# Mutations in a minibinder against human Hikeshi

Target, human Protein Hikeshi (HIKESHI): MFGCLVAGRLVQTAAQQVAEDKFVFDLPDYESINHVVVFMLGTIPFPEGMGGSVYFSYPDSNGMPVWQLLGFVTNGKPSAIFKISGLKSGEGSQHPFGAMNIVRTPSVAQIGISVELLDSMAQQTPVGNAAVSSVDSFTQFTQKMLDNFYNFASSFAVSQAQMTPSPSEMFIPANVVLKWYENFQRRLAQNPLFW

Starting binder: SPIQEEFERLMERAERYFEFAEKYYELGDKEWALLFFEFAARMFRKAARLAKKNNDPESYKEAIEYAEEAQKYAEEIQKELEK

Predicted structure:
């Protein structure tokens, strides 16, 4: 259904479904997060005339959730980047998630996705400049991720003569993909903006 | 009146979405611009229907003209994205 990505962290693909039409991702240590990518998983679109309103929630000084509308995802815009770094003390928005209680870990925020009619979504007001233009940012991130993978994997390349008596083709050991994945995750966890 | 208040709320919302759409279009972000022009058109049409029910032809004309303008921009952007 939905995915949630923060630079330097594993992508989340298993949202907590809190109602038939409402999904939530937890964001531990949210104070270190500047941007969140929300996207649709798979090829199953929203039903005709529907889309998703995307909210950010953090605990206030009393531990009570403050919800803010970041923006939207739709069949015509199935992924979006939202800036959350400036939202951690702002005013709450009207929201459909109800009073979610209380004893939150102080460093854990949430991303909420509410599947709604487009007409209902259009009546809402997103917080300020949360929606980030993705034209260059997504392309830059994707290219840097591919370059990082290629450079890492290429550093382990060996000739076929070094691996077997076969000809001059280059080979990459089977476990290099896993090594790259673990290293990339570690580097992003240490510095979410290294890319 | 409650009906006039709702009409004004819808028009204000639609105008805000129209402004967002123009901002993102100027930035080159056609996908956000398209979404917000479509949302603006939806809100202007909803305002027009309310004005028609309230027998207010001047407000109806105003809302429909803005809805058609927003829809025109959305259609132009859709064509650009399909190229």
């Amino acid at each position: 259904m939905f995915g949630c990505l923060v630079a330097g962290r594993l992508v989340q693909t298993a949202a907590q479904q809190v109602a038939e039409d409402k999904f939530v991702f937890d964001l531990p240590d949210y104070e270190s997060i500047n941007h969140v990518v929300v996207f649709m998983l798979g090829t199953i679109p929203f039903p005709e005339g529907m889309g998703g309103s995307v909210y950010f929630s953090y605990p206030d000084s009393n531990g009570m959730p403050v919800w803010q509308l970041l923006g939207f995802v739709t069949n015509g815009k199935p992924s979006a980047i939202f800036k959350i770094s400036g939202l951690k003390s702002g005013e709450g928005s009207q929201h459909p998630f109800g009073a979610m209680n209380i004893v939150r870990t102080p460093s854990v925020a949430q991303i909420g996705i509410s599947v709604e009619l487009l007409d209902s979504m259009a009546q809402q007001t997103p917080v300020g400049n949360a929606a980030v233009s993705s034209v260059d940012s997504f392309t830059q991130f994707t290219q840097k991720m591919l370059d990082n993978f290629y450079n890492f994997a290429s550093s382990f390349a060996v000739s076929q003569a070094q691996m077997t008596p076969s000809p001059s083709e280059m080979f990459i050991p089977a476990n290099v993909v896993l090594k790259w994945y673990e290293n990339f995750q570690r580097r992003l966890a240490q510095n979410p903006l290294f890319w | 009146s409650p009906i006039q208040e709702e009409f004004e709320r819808l028009m204000e919302r639609a105008e805000r979405y129209f402004e967002f759409a123009e901002k993102y279009y100027e930035l080159g972000d056609k996908e956000w611009a398209l979404l917000f022009f479509e949302f603006a058109a939806r809100m202007f049409r909803k305002a027009a229907r309310l004005a028609k029910k309230n027998n207010d032809p001047e407000s109806y004309k105003e809302a429909i003209e803005y809805a058609e303008e927003a829809q025109k921009y959305a259609e132009e952007i859709q064509k650009e994205l399909e190229k």

Every effect reported here rests on a computed interface score, and the structures too were predicted rather than measured.

## Round 1: R9K, R16Y, F20W, R49E

Mutating the binder from R to K at position 9, R to Y at 16, F to W at 20 and R to E at 49 had a slightly positive predicted effect, and the result became the template. On helix 1, Y16 and W20 settled against target T125 and P126, perhaps outweighing position 9's lost hydrogen bond to target Q123. Position 49 stayed out of contact.

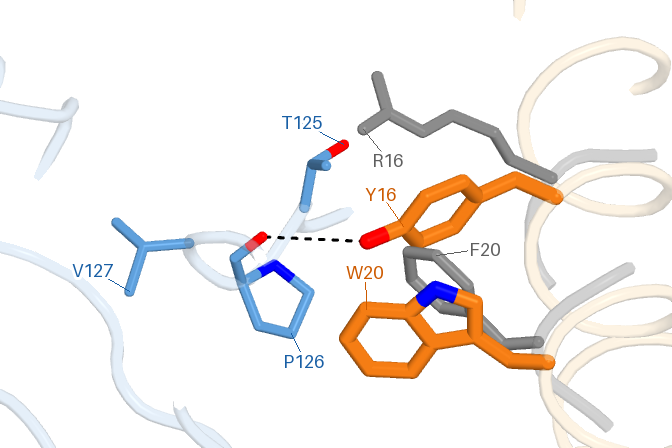
R16Y and F20W beside target T125, P126 and V127, with old side chains gray, new ones orange and target residues blue. These views use one predicted model apiece and draw its polar contacts as dashes; the text follows the consensus of the predictions, so the two can differ.

## Round 2: R13Q, F39M, R42W

R to Q at position 13, F to M at 39 and R to W at 42 were computed to be very unfavorable. The binder could not be placed reliably. The mutations removed R13's hydrogen bonds to target Q123 and T125, F39's ring against target F72 and M121, and R42's salt bridge to target D119. Any of these could have mattered.

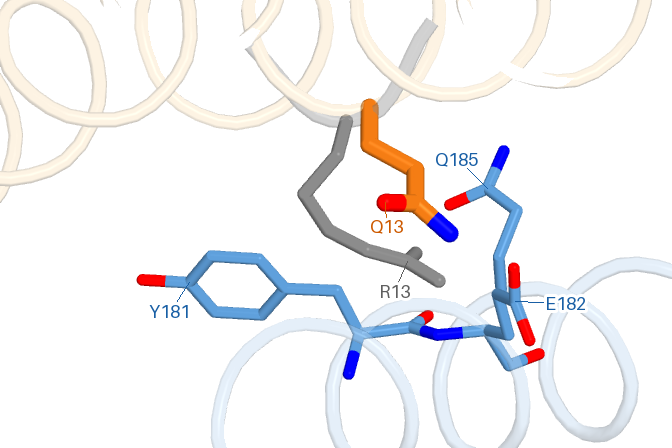
R13Q, with the old binder overlaid on the new pose, near target Y181, E182 and Q185.

## Round 3: W20F, L27A

With W to F at position 20 and L to A at 27, the design was inferior by the score. The smaller ring lost its hold on target P126, and A27 only grazed target V135, suggesting that this loop suited bulkier side chains.

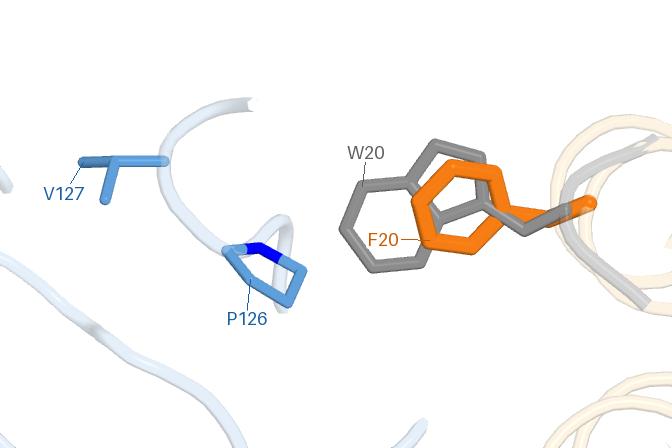
W20F beside target P126 and V127.

## Round 4: Y24F, W32Y, M43L

The predicted effect of Y to F at position 24, W to Y at 32 and M to L at 43 was neutral, so the template stayed. Position 32 switched its hydrogen bond from the backbone of target V132 to that of F72. Lacking a hydroxyl, F24 lost the bond to target A131, while L43 still met target A122.

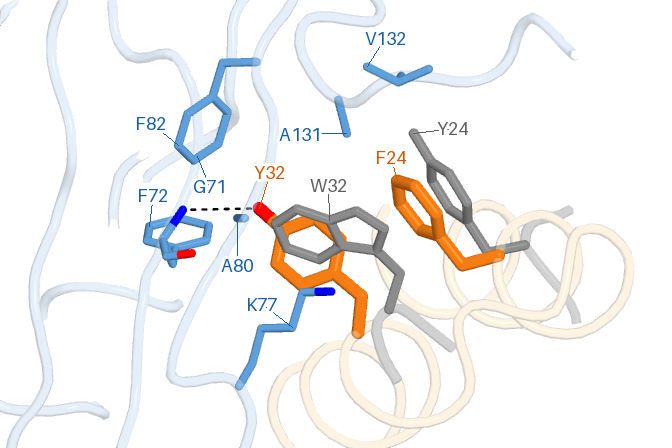
W32Y and Y24F near target F72, K77, A131 and V132.

## Round 5: K23T, R42D

K to T at position 23 and R to D at 42 had a strongly negative predicted effect, leaving no dependable pose. K23 had only brushed target N129, so the likelier cause was putting a like charge in place of target D119's salt-bridge partner.

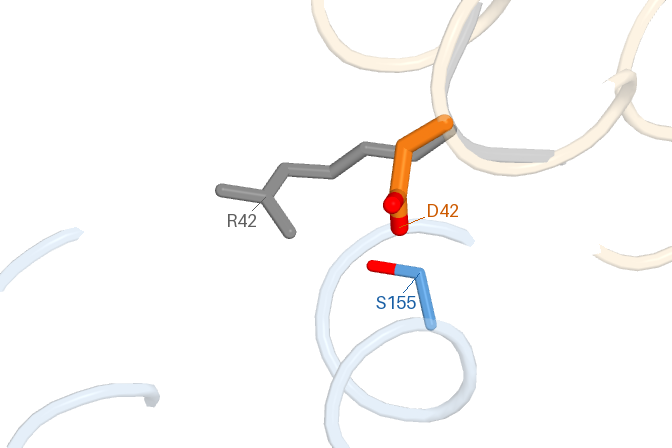
R42D, with the old binder overlaid on the new pose, near target S155.

## Round 6: W32Y, M43L, R45K

W to Y at position 32, M to L at 43 and R to K at 45 were computed to be favorable and entered the template. As in round 4, Y32 bonded to the backbone of target F72, and binder D29 gained a salt bridge to target K77. Keeping Y24 may explain the different outcome, although K45, which made no lasting contact, could also have contributed.

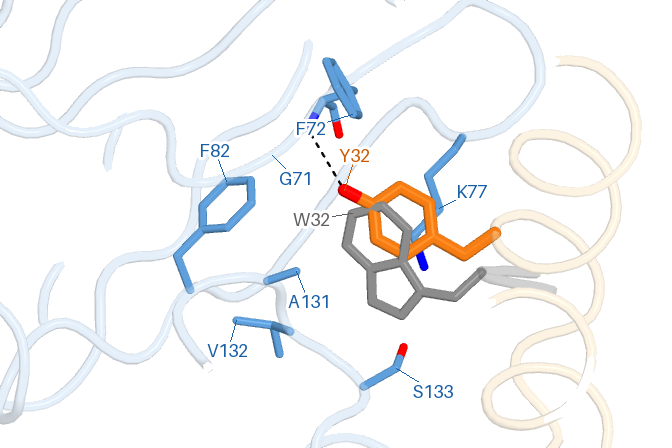
W32Y near target F72, K77, F82 and V132.

## Round 7: Y17N, K45R

Y to N at position 17 and K to R at 45 gave a design inferior by the score. N17 bonded to the backbone of target A122 but lacked the ring's packing against target F72, A122 and T125, a plausible cost. R45 did not engage the target.

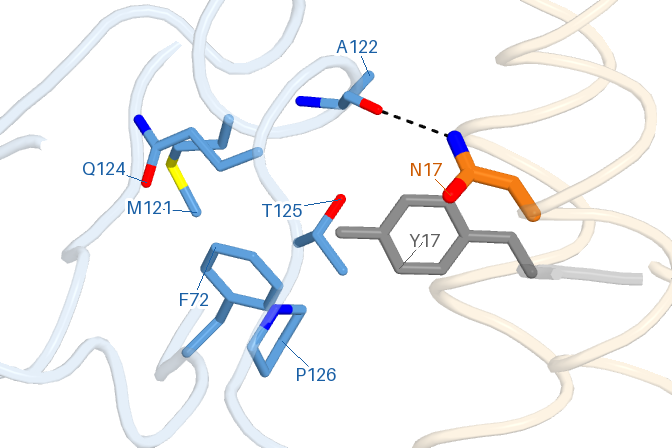
Y17N near target F72, A122, Q124 and T125.

## Round 8: Y17Q, K45R

For Y to Q at position 17 with K to R at 45, the predicted effect was strongly negative. No reliable pose emerged. Only the longer amide distinguished this design from round 7, so glutamine apparently replaced the ring even less well than asparagine.

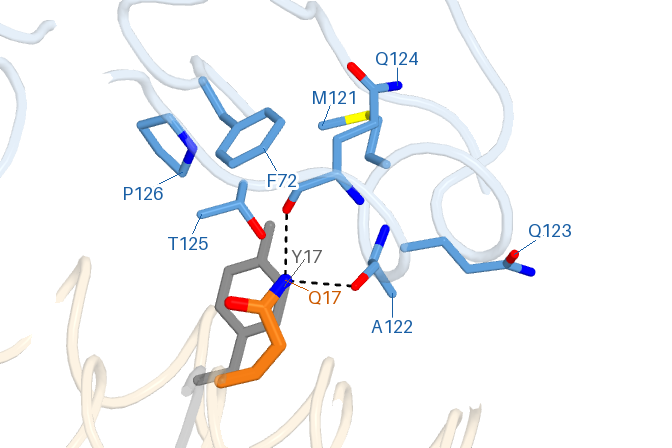
Y17Q near target F72 and M121 through P126.

## Round 9: R42Y

R to Y at position 42 was computed to be highly unfavorable on its own. The binder's placement became uncertain, probably because neutral tyrosine could not form the salt bridge to target D119.

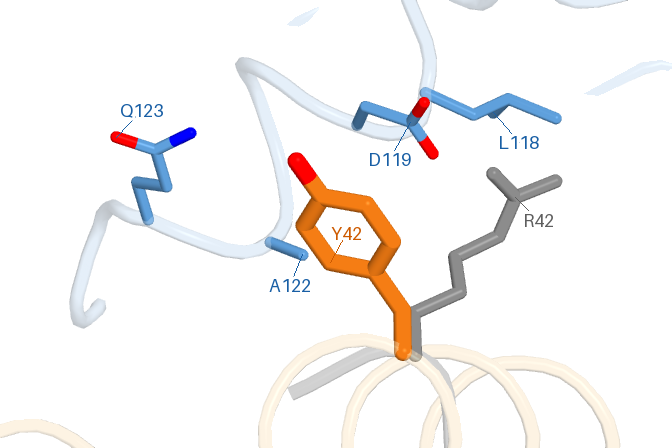
R42Y near target L118, D119, A122 and Q123.

## Round 10: Y17H, F36Y

Y to H at position 17 and F to Y at 36 were superior by the score and were carried forward. H17, a compact polar ring, hydrogen-bonded to the target backbone at A122 as well as Q124, though tyrosine's packing was lost. Y36 kept the aromatic contact with target F72. Neither mutation was tested alone.

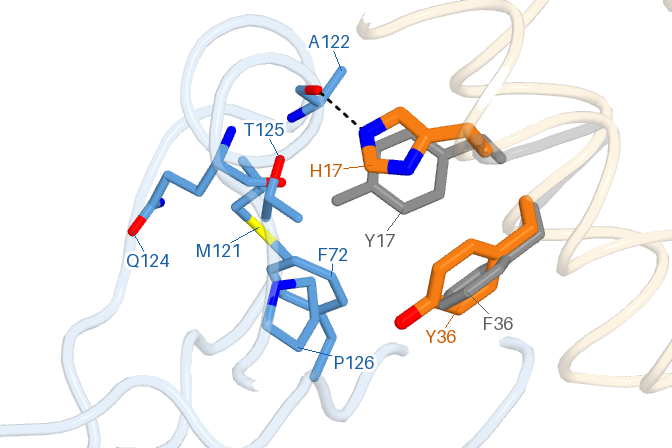
Y17H and F36Y near target F72, A122 and Q124.

## Round 11: R42Y

On the updated template, R to Y at position 42 had a negative predicted effect. This time the ring lay against target D119 and A122, but that packing seemed a poor substitute for the charge pair.

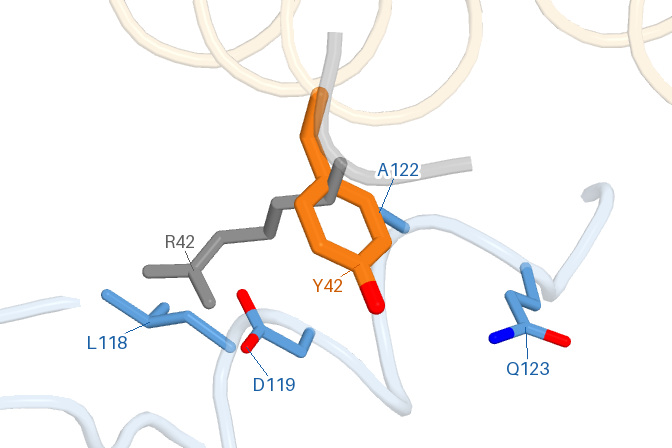
R42Y beside target L118, D119, A122 and Q123.

## Round 12: K23R, L27W, L43V

K to R at position 23, L to W at 27 and L to V at 43 were computed to be favorable, giving a new template. Where leucine had met only target S133, W27 spread across A131, V132 and S133 and made a backbone hydrogen bond with S134. That broader coverage was the likeliest benefit, since R23 made no stable contact and V43 kept target A122 but lost Q123.

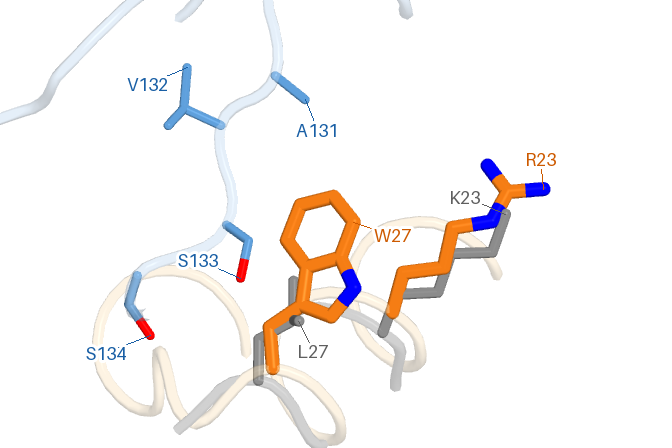
L27W and K23R near target A131 through S134.

## Round 13: L10N

L to N at position 10 left the score essentially unchanged and was not kept. Both side chains only skimmed target Q123, consistent with a peripheral position.

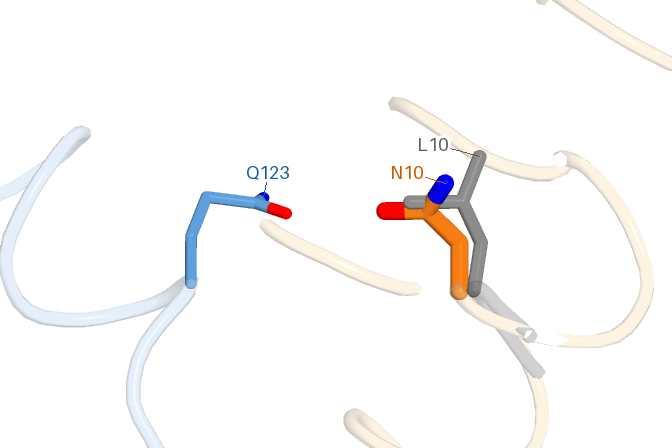
L10N beside target Q123.

## Round 14: Y16H, W27M, K45R

The predicted effect was negative for Y to H at position 16, W to M at 27 and K to R at 45. H16 still touched target T125 but lost the hydrogen bond to the P126 backbone, and M27 reached only target S133. Either loss could have contributed.

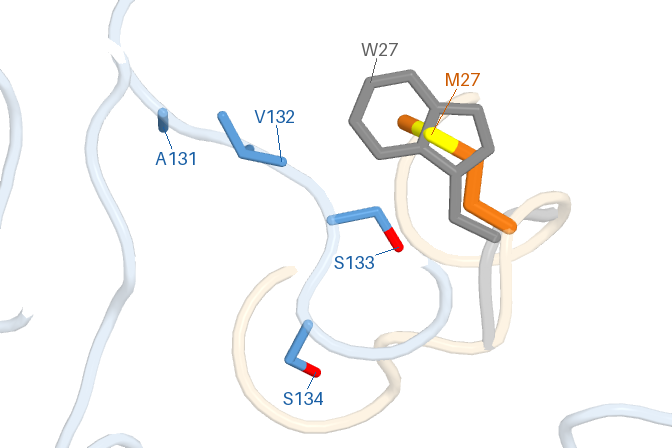
W27M near target A131 through S134.

## Round 15: Y16W, E26D, K45R

Y to W at position 16, E to D at 26 and K to R at 45 were slightly inferior by the score. W16 rested on target T125 and P126 without tyrosine's hydrogen bond to the latter's backbone, perhaps a small net loss. Positions 26 and 45 stayed off the interface.

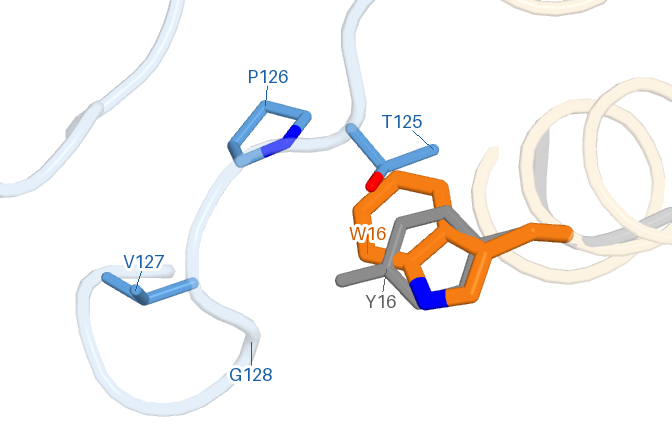
Y16W beside target T125 through G128.

## Round 16: R13F

R to F at position 13 was computed to be very unfavorable, with no trustworthy pose. Arginine had hydrogen-bonded to both the side chain and backbone of target Q123. A phenyl ring cannot do so, which probably explained the drop.

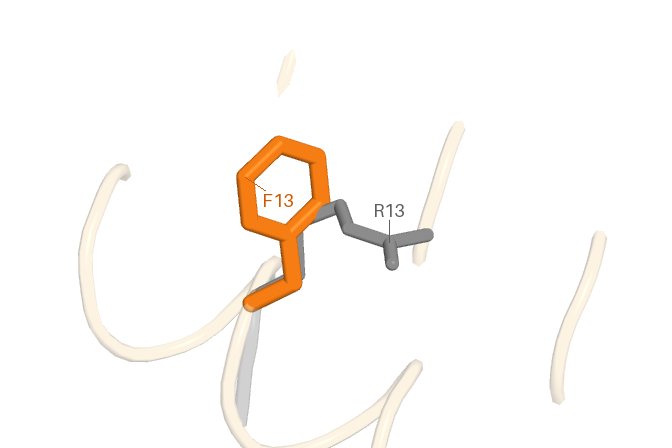
R13F, with the old binder overlaid on the new pose and no target residue near enough to draw.

## Round 17: Y16W, K30E, K45R

Y to W at position 16, K to E at 30 and K to R at 45 had a negative predicted effect. W16 made the same trade as in round 15. Neither E30 nor R45 engaged the target, so the contacts did not explain the larger decline.

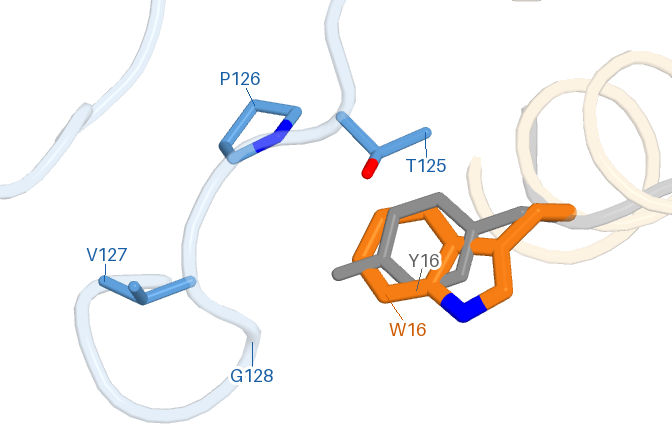
Y16W near target T125, P126, V127 and G128.

## Final design

The round 12 template was the best overall, far superior to the start by the score and with a confidently predicted interface.

Final binder: SPIQEEFEKLMERAEYHFEWAERYYEWGDKEYALLYFEFAARVFKKAAELAKKNNDPESYKEAIEYAEEAQKYAEEIQKELEK

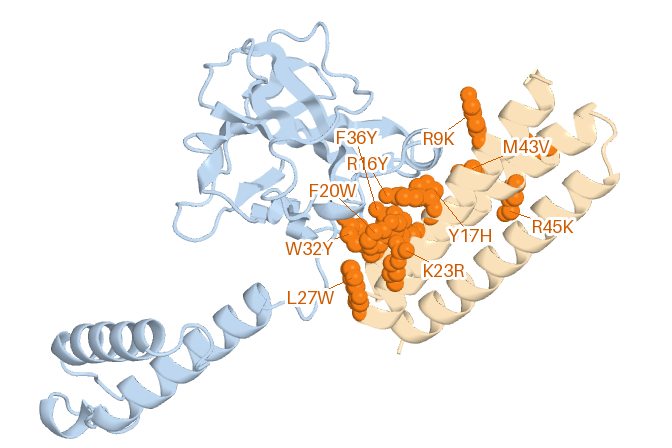
The final complex, with the target pale blue, the binder pale orange and side chains that differ from the start as orange spheres.

## What the predictions favored

Two binder arginines appeared central: R13, hydrogen-bonding to target Q123, and R42, pairing with target D119. Along target residues 122 to 134, the predictions favored rings able to both pack and hydrogen-bond (Y16, H17 and W27), along with the large ring of W20. On helix 2, aromatic or hydrophobic Y32, L35, Y36 and F39 surrounded target F72, and V43 met target A122. Between the helices, acidic D29 complemented target K77.

The predictions argued most clearly against replacing either arginine. Amides at position 17 and smaller side chains at 16, 20 and 27 also fared poorly, though always alongside other mutations. Every design that restored R45 scored lower, but that mutation was never isolated.